A binder for this site on the SUKH-4 immunity protein of a toxin-antitoxin system had to deal with mixed chemistry. The surface was largely made of loops, with acidic and basic side chains close to aromatic and aliphatic ones, so charges needed partners while nonpolar patches needed cover.

Target sequence: MSETELLALLRELDDPERLEQPRHYDPAATRLAFGGLVRRLEADFGAPCDFERDTQDSSEYGRVHVPAEATIRGTRIVICVSKFGSLAEVCADNPGAYLGTDEACAEGVLDPADLATVERALAELGYVSVPEELLETDYEGPSDLGFFAARPTWWTRFFGFM

Starting minibinder, 69 residues: SDEARERIARIVFAAGRRMEAGPARGYKLPDIYREIRDEHAEDLTPDEQALLERLLSDVIHEVRRRARR

A model of the two together, with the target as the first chain:
């Protein structure tokens, strides 16, 4: 999916009356899908993956942690999942620590083979992976995020703490 | 608890100041983050650690955004 198509999707998902969760949020279906992601990553990396789910006061649903000892470069991989639109972001170590997976790969902390494994799992399970570079762009939609951030981004909108 | 939330808020505020100042002194943001996390690891429950990490993610995003200006 191109950057233009991803941005169009973000604008479509952006409902100013629904900051924390989408209008027809189905928590049971979301939890089921998230559990499938955890199990898939555990199988792919051969290790148990810690996770947080059902996050309160956030547009983020949860996070899956591929442990550092299971990755080629010895750095954990964190997958953030939004409550909106099956949006996900792949991060090396703590989300935001690197400006996207390109930087993480260039710095040698994320192996491209591990990235490909995670991206394939996300795609096959119906998640939409969004690059950090897009998420770091200015939020220009109608939702009122000023209470939470002076200069909100798309990260603020779909993965931010409220 | 309210006390735990206030403690985490103070940690996050101090972290933001360190992350804003650190790059000018040659420190990388991932290294600053890990140092902060490790400083507080034994004093926080797992749920509190997860909350701290989420709030630090927001701070890192804000710091990186300001730096591009």
């Amino acid at each position: 999916m191109s950057e233009t198509e991803l941005l169009a999707l973000l604008r479509e998902l952006d409902d100013p009356e629904r900051l924390e969760q989408p209008r027809h949020y189905d928590p049971a279906a979301t939890r089921l899908a998230f559990g499938g992601l955890v199990r898939r990553l555990e199988a792919d990396f051969g290790a148990p993956c810690d996770f947080e789910r059902d996050t309160q006061d956030s547009s983020e649903y949860g996070r899956v942690h591929v442990p550092a000892e299971a990755t080629i470069r010895g750095t954990r991989i964190v997958i953030c999942v939004s409550k909106f639109g099956s949006l996900a972001e792949v991060c090396a170590d703590n989300p935001g620590a690197y400006l996207g997976t390109d930087e993480a790969c260039a710095e040698g902390v994320l192996d491209p083979a591990d990235l490909a494994t995670v991206e394939r799992a996300l795609a096959e399970l119906g998640y939409v992976s969004v690059p950090e570079e897009l998420l770091e762009t200015d939020y220009e939609g109608p939702s009122d995020l000023g209470f939470f951030a002076a200069r909100p981004t798309w990260w603020t909108r779909f993965f931010g703490f409220m | 608890s309210d006390e735990a939330r206030e403690r985490i808020a103070r940690i996050v505020f101090a972290a933001g100041r360190r992350m804003e100042a650190g790059p000018a002194r040659g420190y990388k943001l991932p290294d600053i983050y890990r140092e902060i996390r490790d400083e507080h690891a034994e004093d926080l429950t797992p749920d509190e650690q997860a909350l701290l990490e989420r709030l630090l993610s927001d701070v890192i995003h804000e710091v990186r955004r300001r730096a591009r200006r």

All structures and binding outcomes here were computational estimates, and none was measured. The starting design, which had no reliably modelled position on the target, served as the first template, the best design so far on which each trial was made.

Carrying E53R in its third helix, the binder was about unchanged in predicted binding. Reversing this charge left its placement uncertain, and the template stayed.

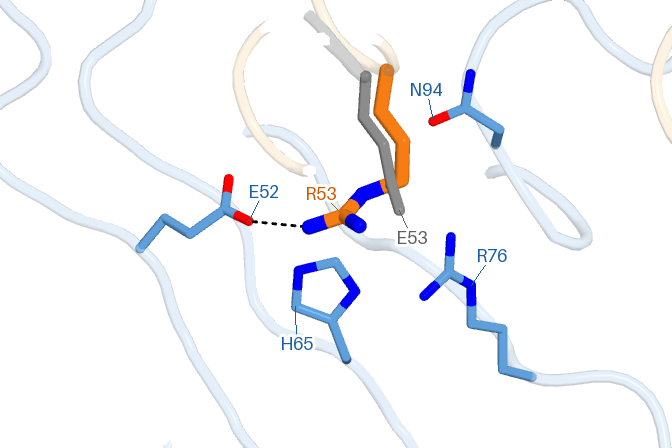
E53R near target Glu52, His65, Arg76 and Asn94, with the old side chain gray, the new one orange and target residues blue. Here and below, any dashes link polar atoms that lie close in one sampled model; the text goes by what most predictions agree on, which may be fewer bonds.

R68N and R69E together seemed, in the model, to matter little for binding. They removed positive charge from the end of the third helix and the tail beyond it, without yielding a credible pose, and were not kept.

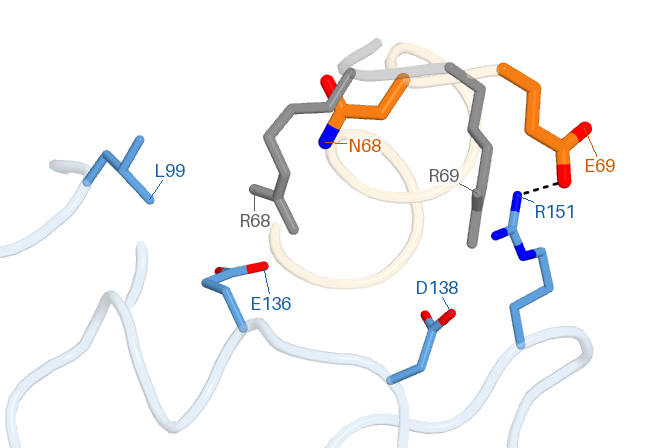
R68N and R69E with target Leu99, Glu136, Asp138 and Arg151.

Once S57A was made, the predicted interaction was undermined. The mutation took a hydroxyl from the third helix, but neither version docked reliably enough to show whether it had a partner. The template kept Ser57.

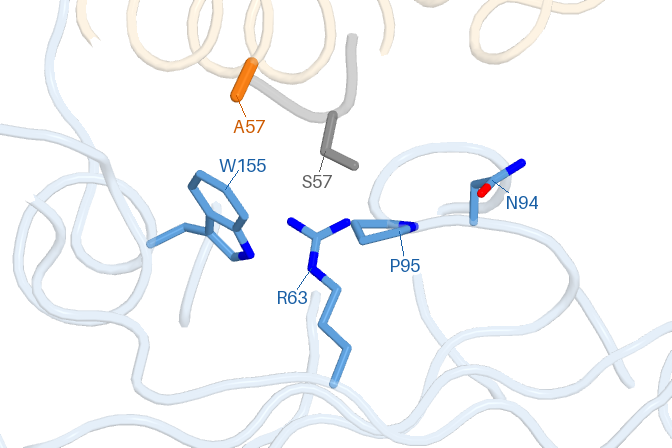
S57A with target Arg63, Asn94, Pro95 and Trp155.

R68H was expected to leave binding about as it was. A shorter, mostly neutral side chain at the helix end did not settle the pose, and the template stood.

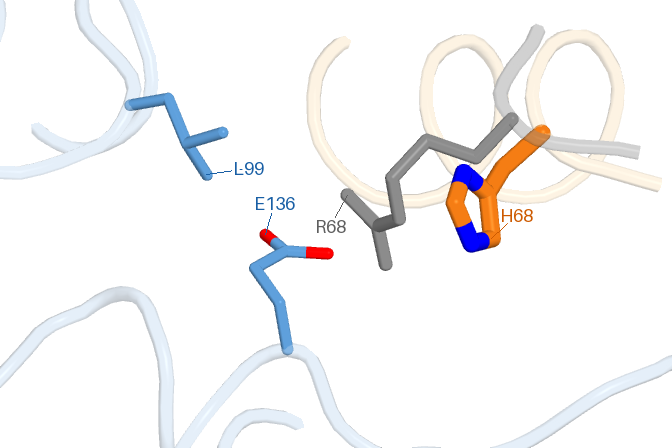
R68H with target Leu99 and Glu136.

Introducing E62V gave no real shift in predicted binding. Trading an acid for a small nonpolar group in the third helix left docking unresolved, and the mutation was dropped.

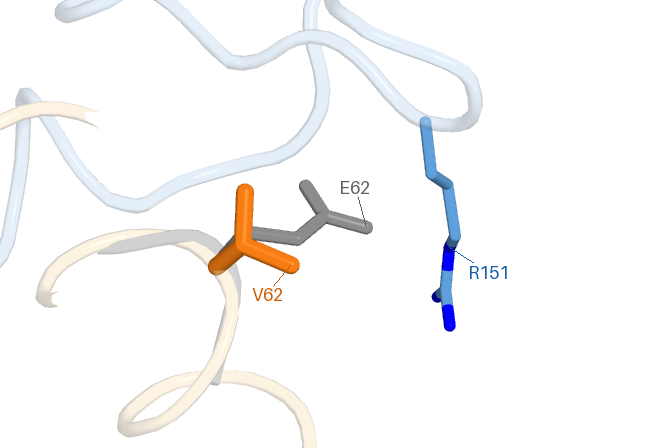
E62V with target Arg151.

The next trial combined S57Q and D58Q; binding fell, per the model. Two neighboring third-helix side chains became longer neutral amides. With no trustworthy contacts, the loss could not be explained or assigned to either, and both were discarded.

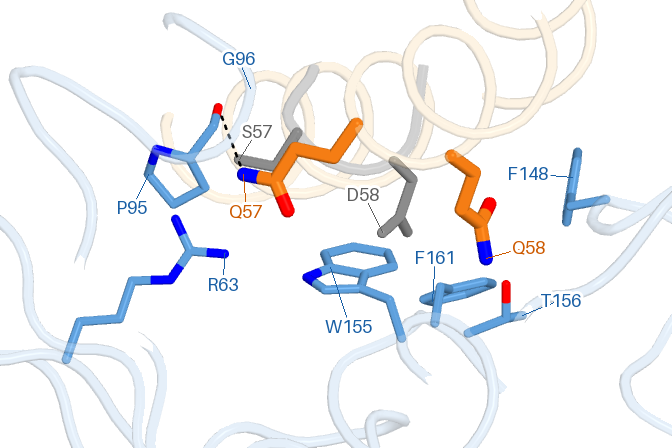
S57Q and D58Q with target Arg63, Pro95, Trp155 and Phe161.

Carrying E53H, the binder was impaired in predicted binding relative to the template. Arginine had been tolerated here, so losing the acid was not a sufficient explanation, and the uncertain pose offered no other. Glu53 stayed.

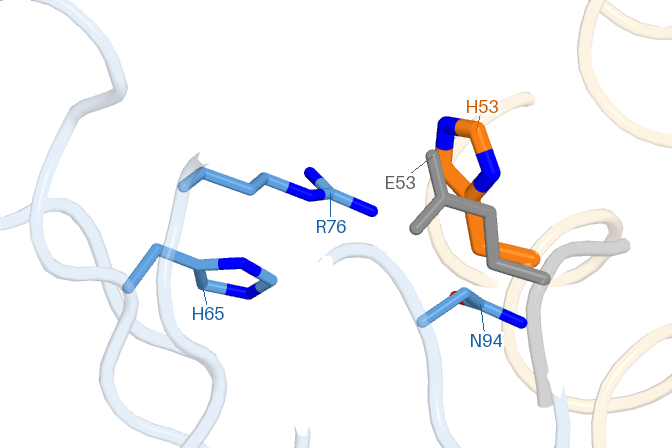
E53H with target His65, Arg76 and Asn94.

R64S seemed to hurt modelled binding. A long cationic side chain in the third helix became a short neutral one, though no dependable structure showed what had been lost. Arg64 was retained.

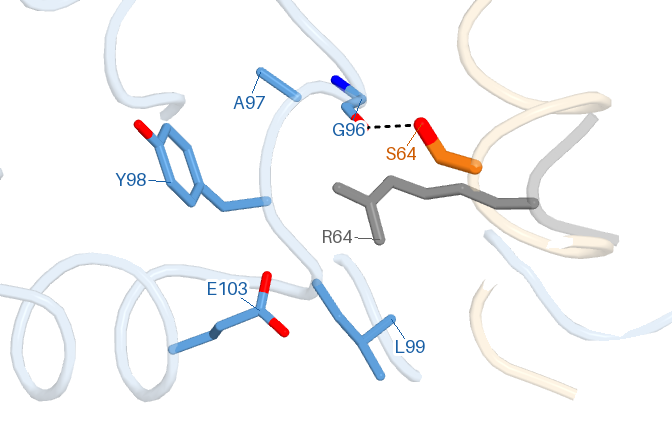
R64S with target Gly96, Ala97, Tyr98 and Glu103.

Once L29F was made, the predicted interaction was strengthened, and the binder took up a credible pose. Phe29, in the second helix, only grazed target Ala97, too little contact to explain the gain. The larger ring may instead have helped arrange the binder's own helices. This design became the template.

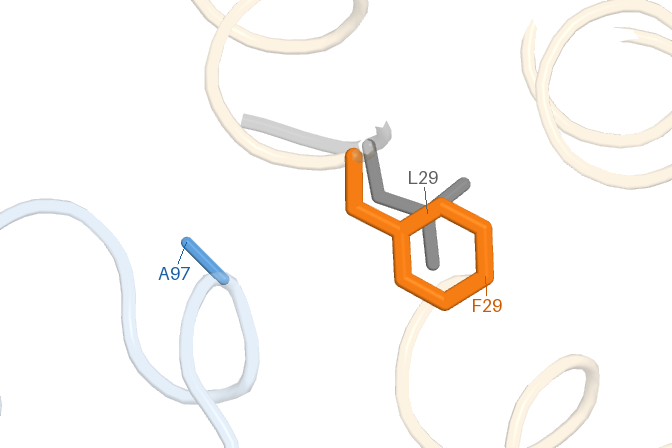
L29F with target Ala97.

D58V was expected to improve binding. Binder Asp58 had brushed target Trp155, Gly160 and Phe161, whereas Val58 rested against Trp155. A nonpolar side chain plausibly suited that indole better than a carboxylate, which is costly to strip of water. Binder Leu55 also shifted from target Phe161 to Met162, while binder Leu51 left Phe161 and binder Glu53 lost a backbone hydrogen bond with target Asn94. Val58 was carried forward.

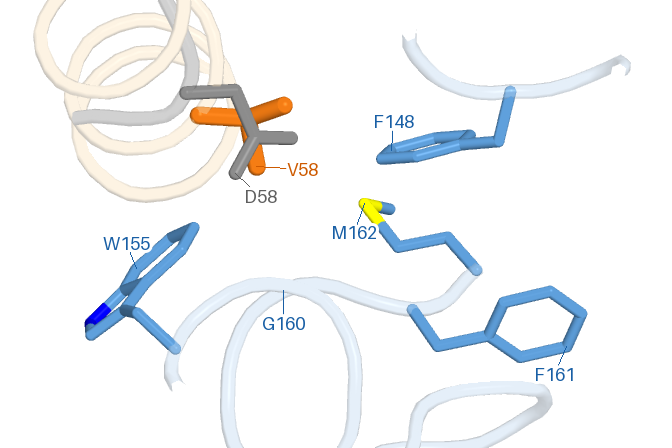
D58V with target Phe148, Trp155, Gly160, Phe161 and Met162.

Introducing R54M and R66V brought a decline in predicted binding. In the third helix, Arg54 had lain against target Thr55 and Arg63; Met54 kept Arg63 but exchanged Thr55 for Glu60, an acid to which it could offer no charge pairing. Position 66 had no lasting target contact either way. That made position 54 the likelier cause, although an effect of Val66 on the helix remained possible. Neither was kept.

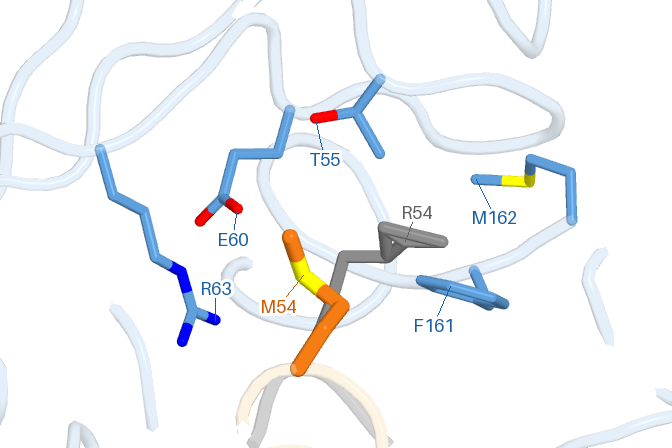
R54M with target Thr55, Glu60 and Arg63.

I60S was tried; binding dropped sharply, per the model. Ile60, in the third helix, had packed against target Gly96, and with serine the binder no longer held a reliable pose. Glycine leaves its backbone exposed, and a bulky nonpolar side chain probably covered that surface in a way serine could not. The template kept Ile60.

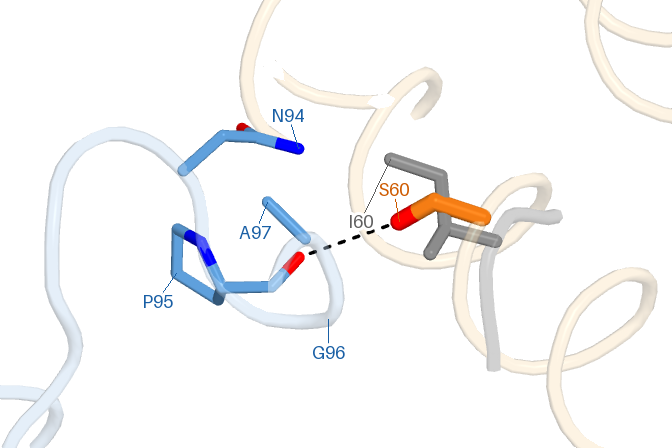
I60S with target Asn94, Pro95, Gly96 and Ala97.

Carrying R54K and V58S, the binder was weaker in predicted binding than the template. Lys54 hydrogen-bonded to target Thr55 and leaned on Arg63 and Phe161, but Ser58 only skimmed Trp155 and Phe161. Binder Leu55 moved back from target Met162 to Phe161, and binder Tyr33 gained a hydrogen bond to target Asn94. Losing the valine's fit against Trp155 was a plausible cause, though the mutations were not separated. The pair was set aside.

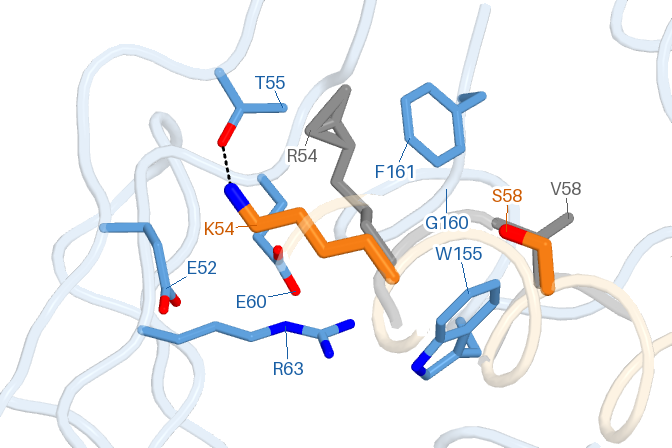
R54K and V58S with target Thr55, Arg63, Trp155 and Phe161.

Y33F with R54H seemed to hurt modelled binding severely. In the second helix, Phe33 still touched target Asn94 but lacked the hydroxyl through which Tyr33 had bonded to target Arg76. His54 gave up target Thr55 for hydrogen bonds to Ser58, Glu60 and Arg63 and packing against Glu60 and Met162. Binder Arg64 even gained a salt bridge to target Glu103. These contacts did not account for so large a loss, and the template stayed.

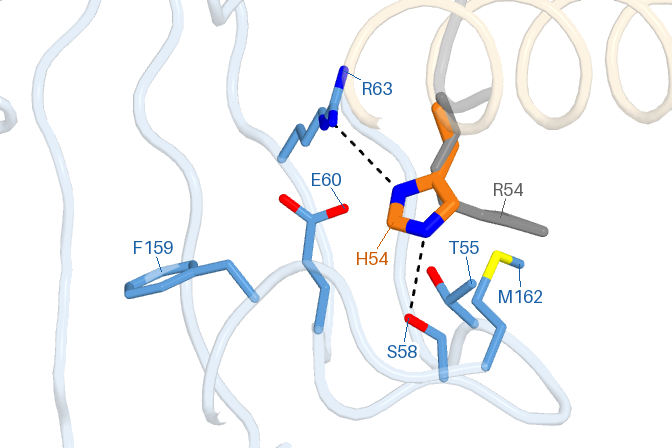
R54H with target Thr55, Ser58, Glu60, Arg63 and Met162.

Once P30A was made, the predicted interaction was preserved much as in the template. Pro30, in the second helix, had covered target Ala97 and Tyr98, while Ala30 reached only Tyr98. The Ala97 contact therefore appeared dispensable from this position. With nothing gained, Pro30 remained.

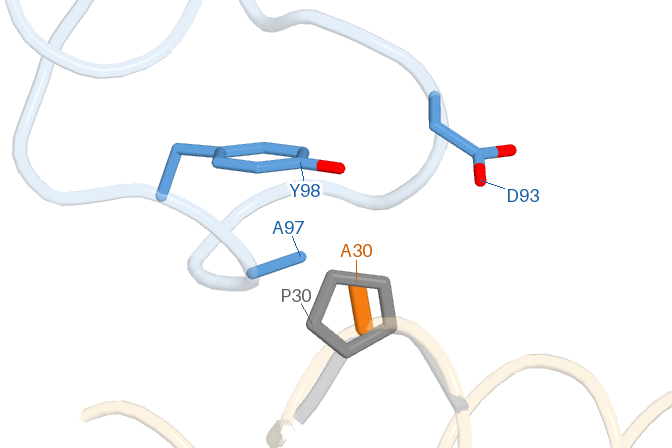
P30A with target Asp93, Ala97 and Tyr98.

Y33L together with R65N was expected to improve binding greatly. Leu33 gave up the hydrogen bond to target Arg76 but fitted against both Asn94 and Ala97, so that bond was evidently not essential. In the third helix, Arg65 had formed a salt bridge with target Asp138 and touched Thr153, but had also pressed against the like-charged Arg151. Asn65 stayed against Arg151 and hydrogen-bonded to its backbone. Elsewhere, binder Arg37 came to rest on target Arg76, while binder Arg54 and Arg64 lost packing against target Arg63 and Leu99, respectively. Better nonpolar fit and relief of repulsion could each have contributed. Both mutations entered the template.

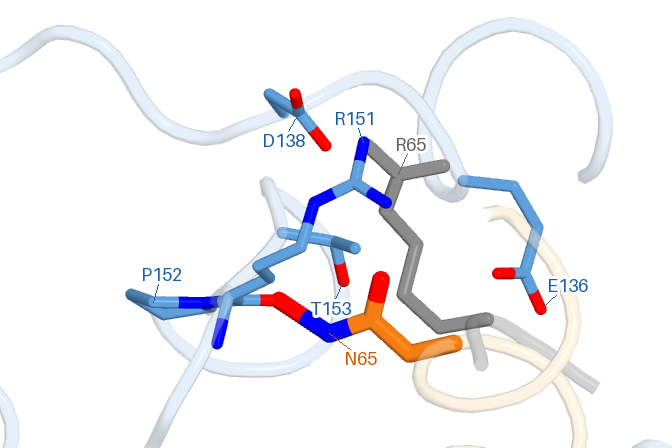
R65N with target Asp138, Arg151, Pro152 and Thr153.

Introducing A50P and R68Y gave a steep decline in predicted binding. Pro50 sat against target Glu52 as Ala50 had, while Tyr68 lost the faint contacts of Arg68 with target Glu136 and Arg151. Binder His61 gained a hydrogen bond to target Trp155, and binder Arg37 slipped off target Arg76. These modest changes explained little. Proline might have strained the third helix, but it was not tested alone, and the pair was dropped.

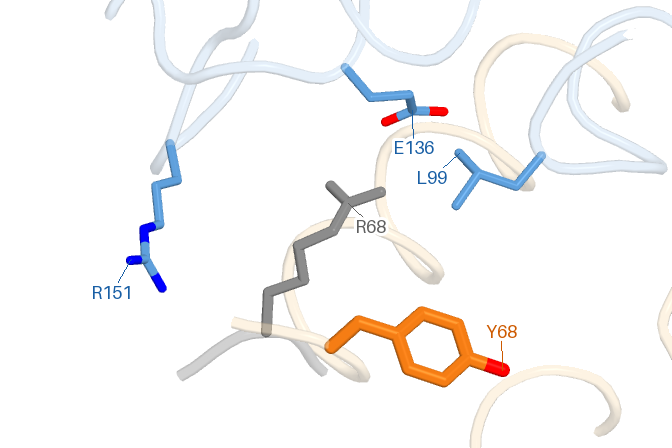
R68Y with target Leu99, Glu136 and Arg151.

The best design overall carried L29F, Y33L, D58V and R65N. Its predicted binding was far better than that of the start, and its interface was modelled with confidence.

Final sequence: SDEARERIARIVFAAGRRMEAGPARGYKFPDILREIRDEHAEDLTPDEQALLERLLSVVIHEVRNRARR

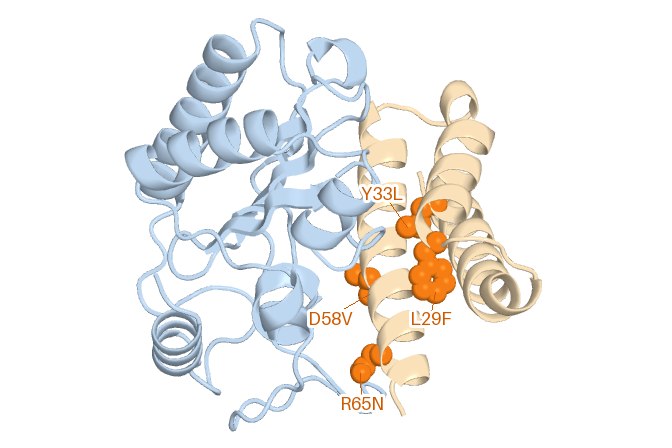
The final complex, with the target pale blue, the binder pale orange and side chains that differ from the start as orange spheres.

The predictions favored nonpolar side chains at the heart of this interface: binder Ile60 over target Gly96, Val58 against Trp155, Leu55 against Met162, and Leu33 against Asn94 and Ala97. Phenylalanine was preferred to leucine at binder position 29, perhaps indirectly, while position 30 accepted proline or alanine beside target Tyr98.

Around that core, the favored design matched polar groups to partners. Binder Arg34 and Arg37 paired with target Asp93, Glu53 with Arg76, and Arg64 with Glu136 and the Gly96 backbone. Binder Ser57 hydrogen-bonded to target Arg63, His61 to Glu132 and Glu136, and Arg54 to Ser58. Neutral Asn65 met the backbone of target Arg151, although its benefit was seen only alongside Leu33.

The predictions argued most strongly against serine at binder position 60, and also against aspartate at 58, alanine at 57, serine at 64 and histidine at 53. Replacing Arg54, putting serine at 58 and putting proline at 50 were disfavored too, but only in paired mutations. Added hydrogen bonds and salt bridges did not by themselves make for better predicted binding.